Student: The target is a (2Fe-2S)-binding protein from Terriglobia: MPLVKVGSRSELPPGAMAGVTAGGSTLVLCHANGEVHALEGVCPHREGPLAHGALHGNWIVCPWHAWEFDCVTGANDYNPEIRLKKYAVTIQDDDIFVDLS

The starting nanobody is: QVQLQESGGGLVQAGSSLRLACAATGSIFGIVETGWYRQAPGKQRGMVAIIKSDGSTDYADSVKGRFTISRDNAKNTVYLQMNSLKPEDTATYYCHALKVLREPDYVAELQYWGQGTQVTVSS

Tutor: All structures and outcomes here are computed predictions, untested by experiment.

Student: Numbering each chain sequentially, what does p.Gly30Asn/p.Gln111Ser do to the nanobody?

Tutor: It is predicted to weaken binding. Gly30 in CDR1 has no steady contact, while Gln111 in CDR3 hydrogen-bonds to the target's Ala51 backbone. Serine may be less suited there, but the variant has no reliable pose to show why.

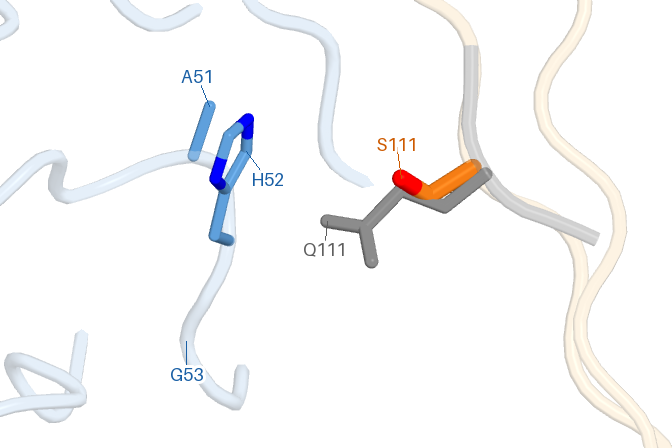
Mutation p.Gln111Ser near target Ala51 and His52, with the old side chain gray, the new orange and the target blue. In every panel, a dashed line is a polar contact in that particular model; the description keeps to bonds found in a majority of the models.

Student: What about p.Val107Ser/p.Glu109Asn/p.Leu110Ser in CDR3?

Tutor: The predicted effect is strongly negative. Originally, Val107 and Glu109 pair backbone to backbone with target Thr21 and Gly19, Glu109 also bonds to target His52, and Leu110 rests against target Glu11. The replacements may undermine this strand-like pairing, though their placement is uncertain.

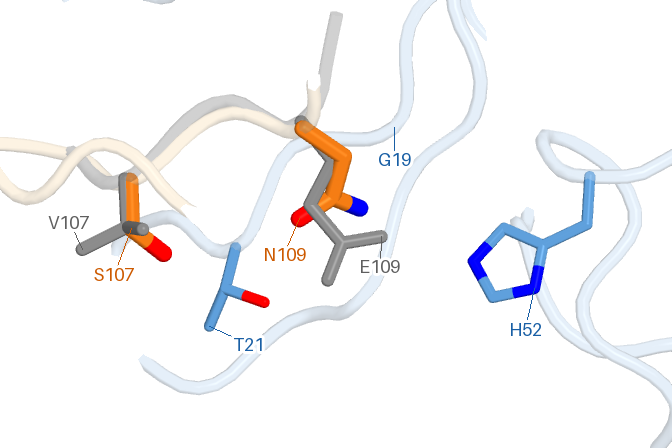
Mutations p.Val107Ser/p.Glu109Asn beside target Gly19, Thr21 and His52.

Student: And p.Tyr106His/p.Tyr112Arg, in the same loop?

Tutor: That is expected to reduce affinity sharply. Tyr106 lies across target Lys5, Val6, Gly7, Val20 and Ala22, and Tyr112 hydrogen-bonds to target Glu11. Histidine may cover that largely nonpolar patch poorly, but no dependable pose emerges.

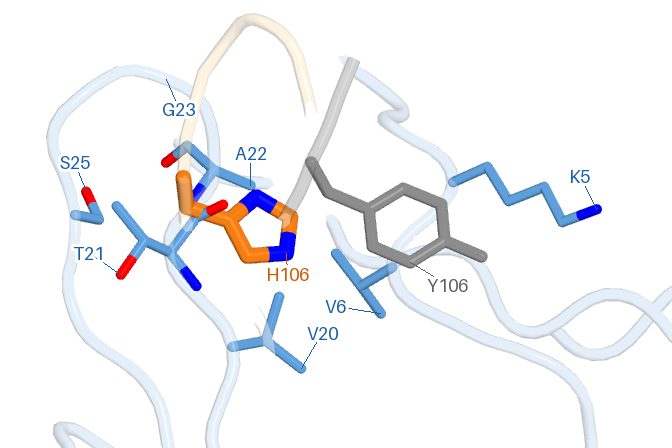
Mutation p.Tyr106His, overlaid on the earlier pose, near target Lys5, Val6, Val20 and Ala22.

Student: How does p.Leu110Tyr/p.Tyr112Met fare?

Tutor: It is predicted to strengthen binding and becomes the running best. Tyr110 keeps leucine's contact with target Glu11, adds target Ala18 and hydrogen-bonds to the target's Ser8 backbone. Met112 gives up the bond to Glu11, but binder Lys99 and Leu101 now meet that residue, Lys99 through a salt bridge. Tyrosine's ring and hydroxyl plausibly help, although neither mutation is isolated.

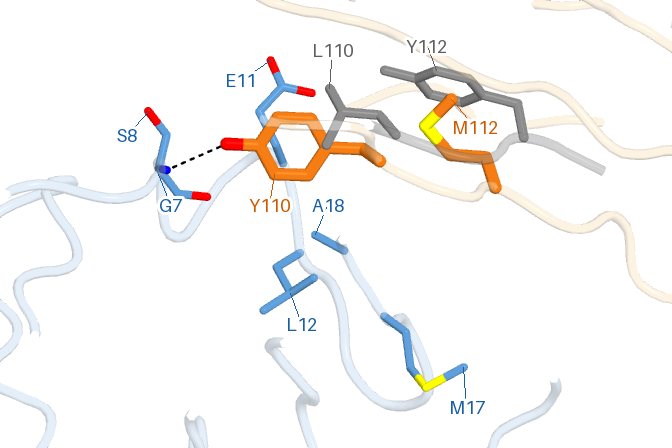
Mutations p.Leu110Tyr/p.Tyr112Met with target Ser8, Glu11 and Ala18.

Student: From there, what does p.Val107Thr/p.Tyr110Leu/p.Gln111Ser do?

Tutor: This step is predicted to destabilize the complex greatly, leaving its geometry unresolved. Leucine lacks the hydroxyl for target Ser8. The other mutations might disturb the backbone bonds from Val107 to target Thr21 and from Gln111 to target Met17.

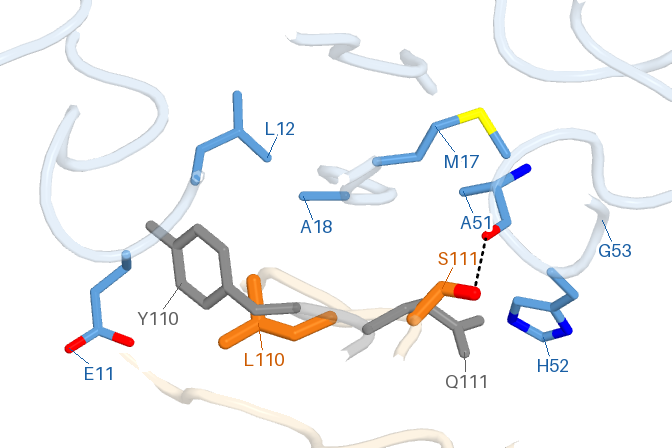
Mutations p.Tyr110Leu/p.Gln111Ser near target Glu11, Met17, Ala18 and Ala51.

Student: What of p.Ser27Tyr in CDR1?

Tutor: It is predicted to be harmful. Either residue only grazes target Glu11, so the ring adds little, and binder Gln111 loses its backbone bond to target Met17, perhaps through a small shift in docking.

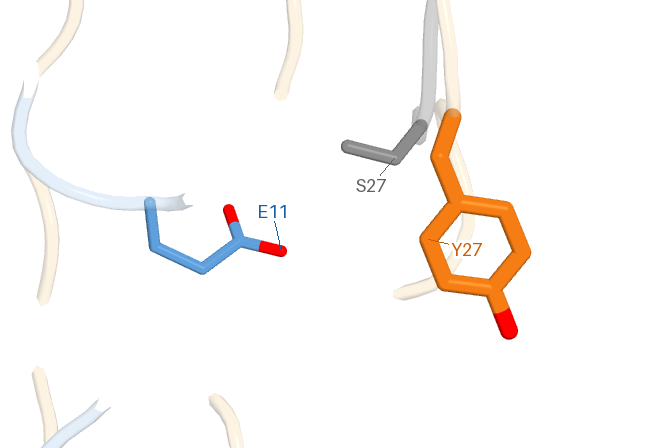
Mutation p.Ser27Tyr beside target Glu11.

Student: And p.Leu101Thr/p.Tyr110Ile in CDR3?

Tutor: That is expected to reduce affinity. Thr101 loses leucine's contact with target Glu11, while Ile110 only skims the surface and has no bond to target Ser8. New hydrogen bonds from binder Gln1 and Ser27 to Glu11 apparently do not compensate.

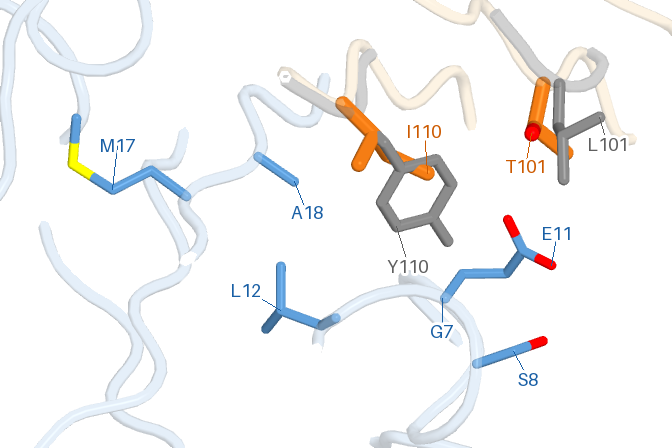
Mutations p.Leu101Thr/p.Tyr110Ile with target Ser8, Glu11 and Ala18.

Student: What happens with p.Tyr106Phe?

Tutor: The predicted effect is negative. Phenylalanine covers the same target residues, though binder Gln111 loses its backbone bond to target Met17. The hydroxyl seems to matter, but the local contacts do not explain how.

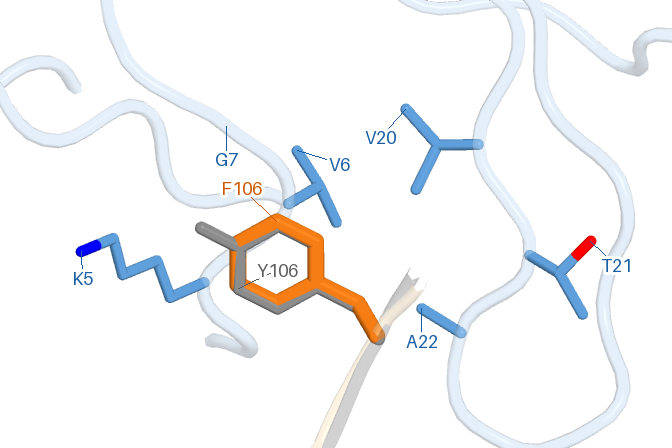
Mutation p.Tyr106Phe against target Lys5, Val6, Val20 and Ala22.

Student: And p.Asp105Glu?

Tutor: It is predicted to be harmless but brings no gain, so Asp105 stays. Both acids sit at the interface's edge in CDR3, just brushing target Thr21, Ala22 and Gly23.

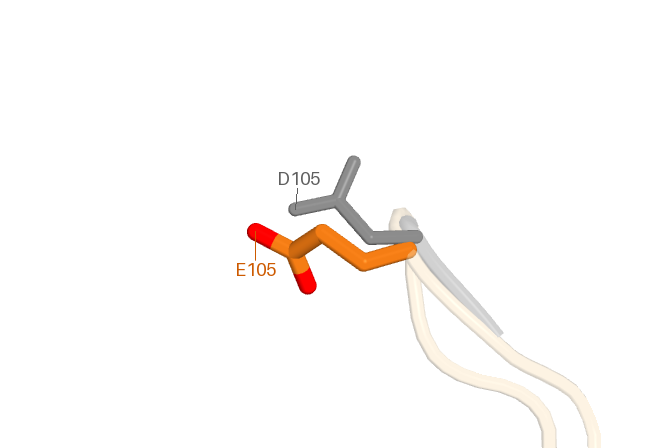
Mutation p.Asp105Glu, with no target residue close enough to draw.

Student: What does p.Ala108Val do?

Tutor: It is expected to enhance affinity greatly and joins the running best. Alanine hardly reaches target Val20, whereas valine settles against it. Binder Ser27 also gains a bond to target Glu11 and Gln111 leans on target Met17, while Leu101 and Tyr106 lose some packing. Valine probably fills a small hydrophobic space, and its branching suits an extended strand.

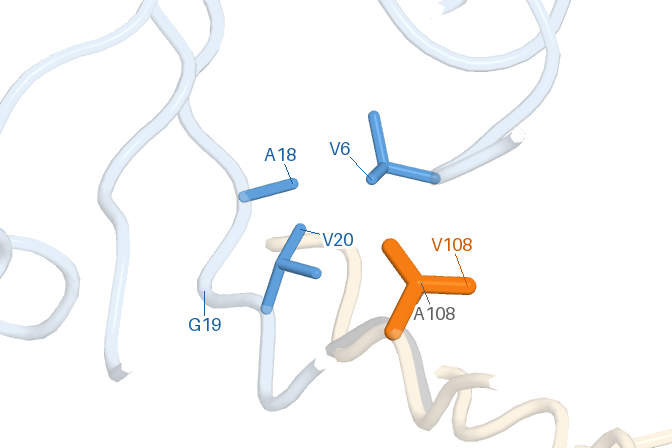
Mutation p.Ala108Val near target Val6, Gly19 and Val20.

Student: How about p.Asp105Trp/p.Tyr110Arg?

Tutor: This pair is predicted to weaken binding severely, with no trustworthy pose. Tryptophan adds bulk at a marginal position, and arginine puts a flexible, charged chain where a ring meets target Glu11 and Ala18. Either could be responsible.

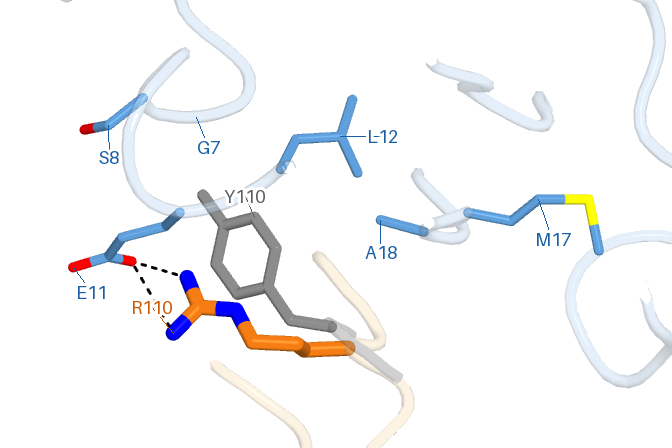
Mutation p.Tyr110Arg near target Ser8, Glu11 and Ala18.

Student: And p.Ser27Thr/p.Tyr106Leu/p.Val107Asn?

Tutor: The predicted effect is very negative. Thr27 loses serine's bond to target Glu11. Of tyrosine's target partners Lys5, Val6 and Ala22, Leu106 retains only Val6. Asn107 keeps the backbone bond to target Thr21, so lost side-chain contacts seem the likelier cause.

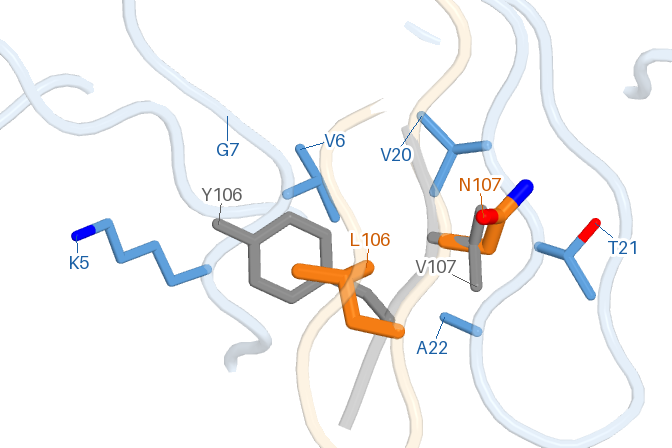
Mutations p.Tyr106Leu/p.Val107Asn with target Lys5, Val6, Thr21 and Ala22.

Student: What comes of p.Val108His/p.Gln111Leu?

Tutor: It is predicted to be very harmful, and the variant cannot be placed with confidence. Histidine may be too large and polar for valine's spot against target Val20, while leucine removes the amide from a residue lying against target Met17.

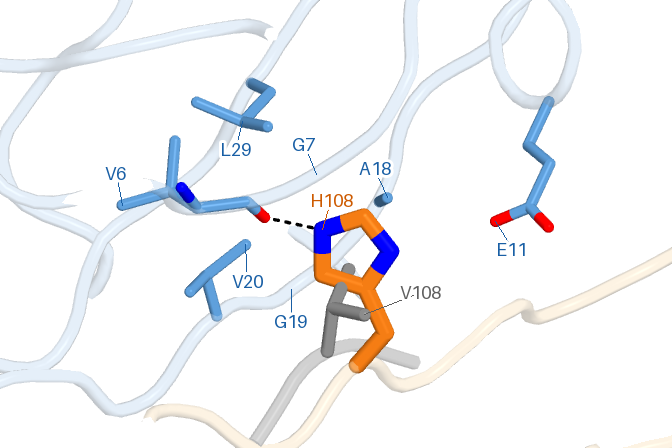
Mutation p.Val108His among target Val6, Ala18, Val20 and Leu29.

Student: And p.Asp105Val/p.Tyr106Ser?

Tutor: That is predicted to destabilize the complex. Val105 gains packing against target Val4, and Ser106 bonds to the target's Lys5 backbone while still touching Ala22. The ring's packing on target Lys5 and Val6 disappears, however, which may outweigh the new contacts.

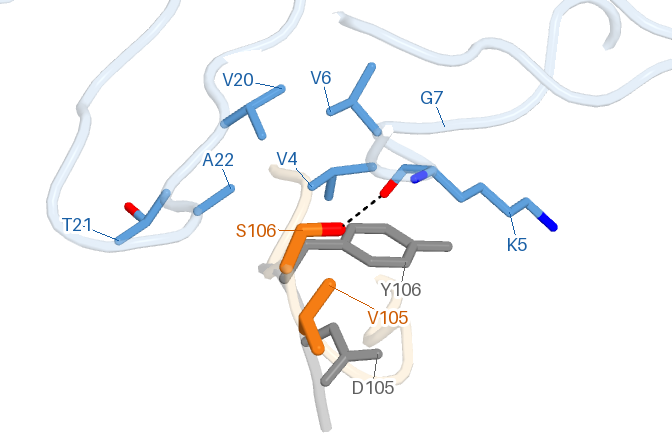
Mutations p.Asp105Val/p.Tyr106Ser near target Val4, Lys5, Val6 and Ala22.

Student: What about p.Ile28Thr/p.Gln111Asn/p.Met112Tyr?

Tutor: This step is predicted to stabilize the complex, and all three mutations carry forward. Where methionine only grazes target Glu11, Tyr112 bonds to its side chain and backbone and rests against it and target Pro13. Binder Gln1 engages the same pair. Asn111 keeps the backbone bond to target Met17 and adds a hydrogen bond to the target's Ala51 backbone. Position 28 in CDR1 makes no steady contact either way, but the credit cannot be divided.

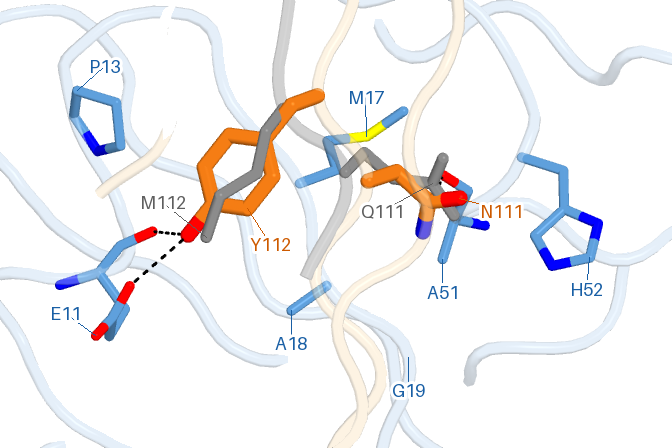
Mutations p.Gln111Asn/p.Met112Tyr with target Glu11, Pro13, Met17 and Ala51.

Student: How does p.Val108Ala/p.Tyr110Leu/p.Asn111Ser compare?

Tutor: It is expected to reduce affinity greatly. Ala108 scarcely reaches target Val20, Leu110 loses the bond to target Ser8, and Ser111 loses the one to target Met17. Framework Gln44 also loses its bonds to the target's Cys62 and Pro63 backbone, suggesting a wider shift that gains at binder Tyr106 and Glu109 do not offset.

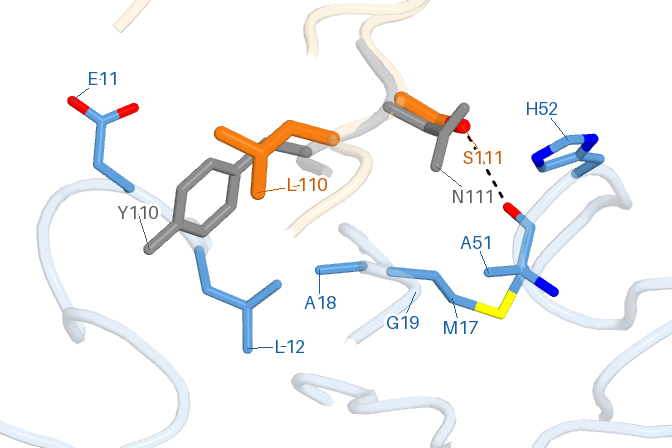
Mutations p.Tyr110Leu/p.Asn111Ser near target Glu11, Met17, Ala18 and Ala51.

Student: And p.Tyr110Arg alone?

Tutor: It is predicted to weaken binding drastically, and no reliable pose remains. Although target Glu11 offers an opposite charge, the site appears to prefer a ring that lies against target Glu11 and Ala18 while bonding to Ser8.

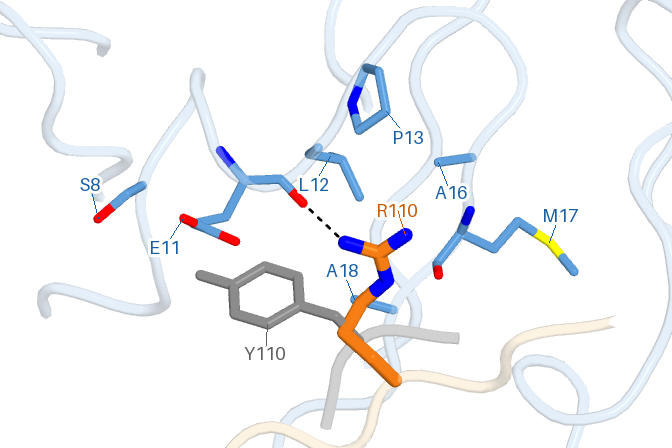
Mutation p.Tyr110Arg beside target Ser8, Glu11, Pro13 and Ala18.

Student: What does p.Val107Thr/p.Tyr110Ile/p.Asn111Ser do?

Tutor: The predicted effect is strongly negative, with the pose in doubt. Isoleucine cannot reproduce tyrosine's bond to target Ser8, and the other mutations may unsettle the backbone pairing with target Thr21 and Met17.

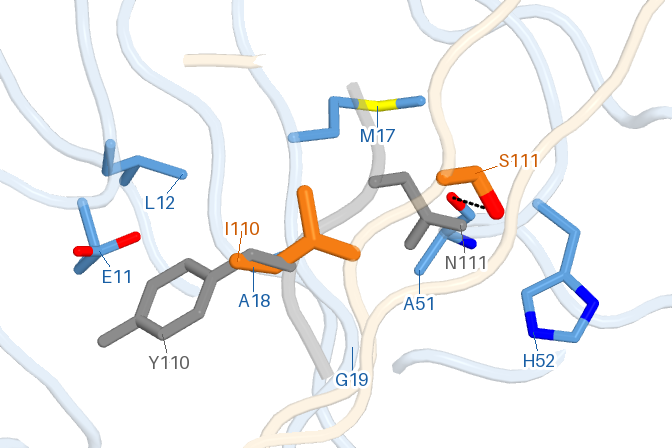
Mutations p.Tyr110Ile/p.Asn111Ser with target Glu11, Met17, Ala18 and Ala51.

Student: Which design is best overall?

Tutor: The one carrying p.Ile28Thr/p.Ala108Val/p.Leu110Tyr/p.Gln111Asn, with Tyr112 restored. Its interface is confidently modelled, and it is predicted to bind far better than the start: QVQLQESGGGLVQAGSSLRLACAATGSTFGIVETGWYRQAPGKQRGMVAIIKSDGSTDYADSVKGRFTISRDNAKNTVYLQMNSLKPEDTATYYCHALKVLREPDYVVEYNYWGQGTQVTVSS

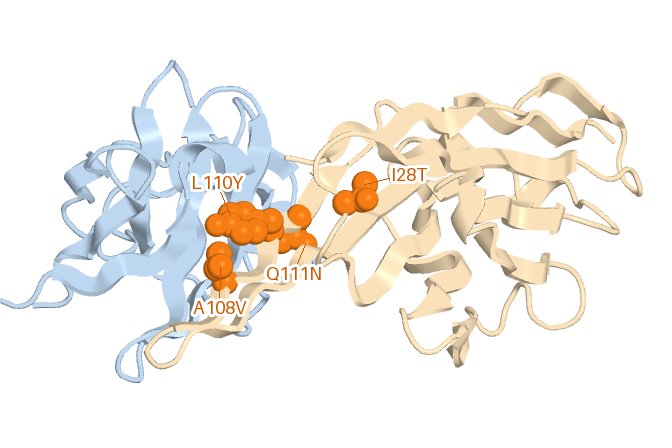
The whole final complex, with the target pale blue, the binder pale orange and side chains differing from the start as orange spheres.

Student: So what does this target want from a binder?

Tutor: The predictions favor a CDR3 lying along a target strand, with the backbones of binder Val107, Glu109 and Asn111 paired to target Thr21, Gly19 and Met17. They favor tyrosine at 106 over target Lys5, Val6 and Ala22, a compact hydrophobic valine at 108 against target Val20, and tyrosine at 110 reaching target Ser8. Binder Tyr112, Lys99 and Gln1 surround target Glu11 with hydrogen bonds and a salt bridge, while framework Gln44 holds the target's Cys62 and Pro63 backbone.

They disfavor replacing Tyr106, even with phenylalanine, putting arginine or aliphatic residues at 110, and placing tyrosine at 27. Polar residues at 107, histidine at 108 and serine at 111 also look unpromising, though they appear only alongside other mutations.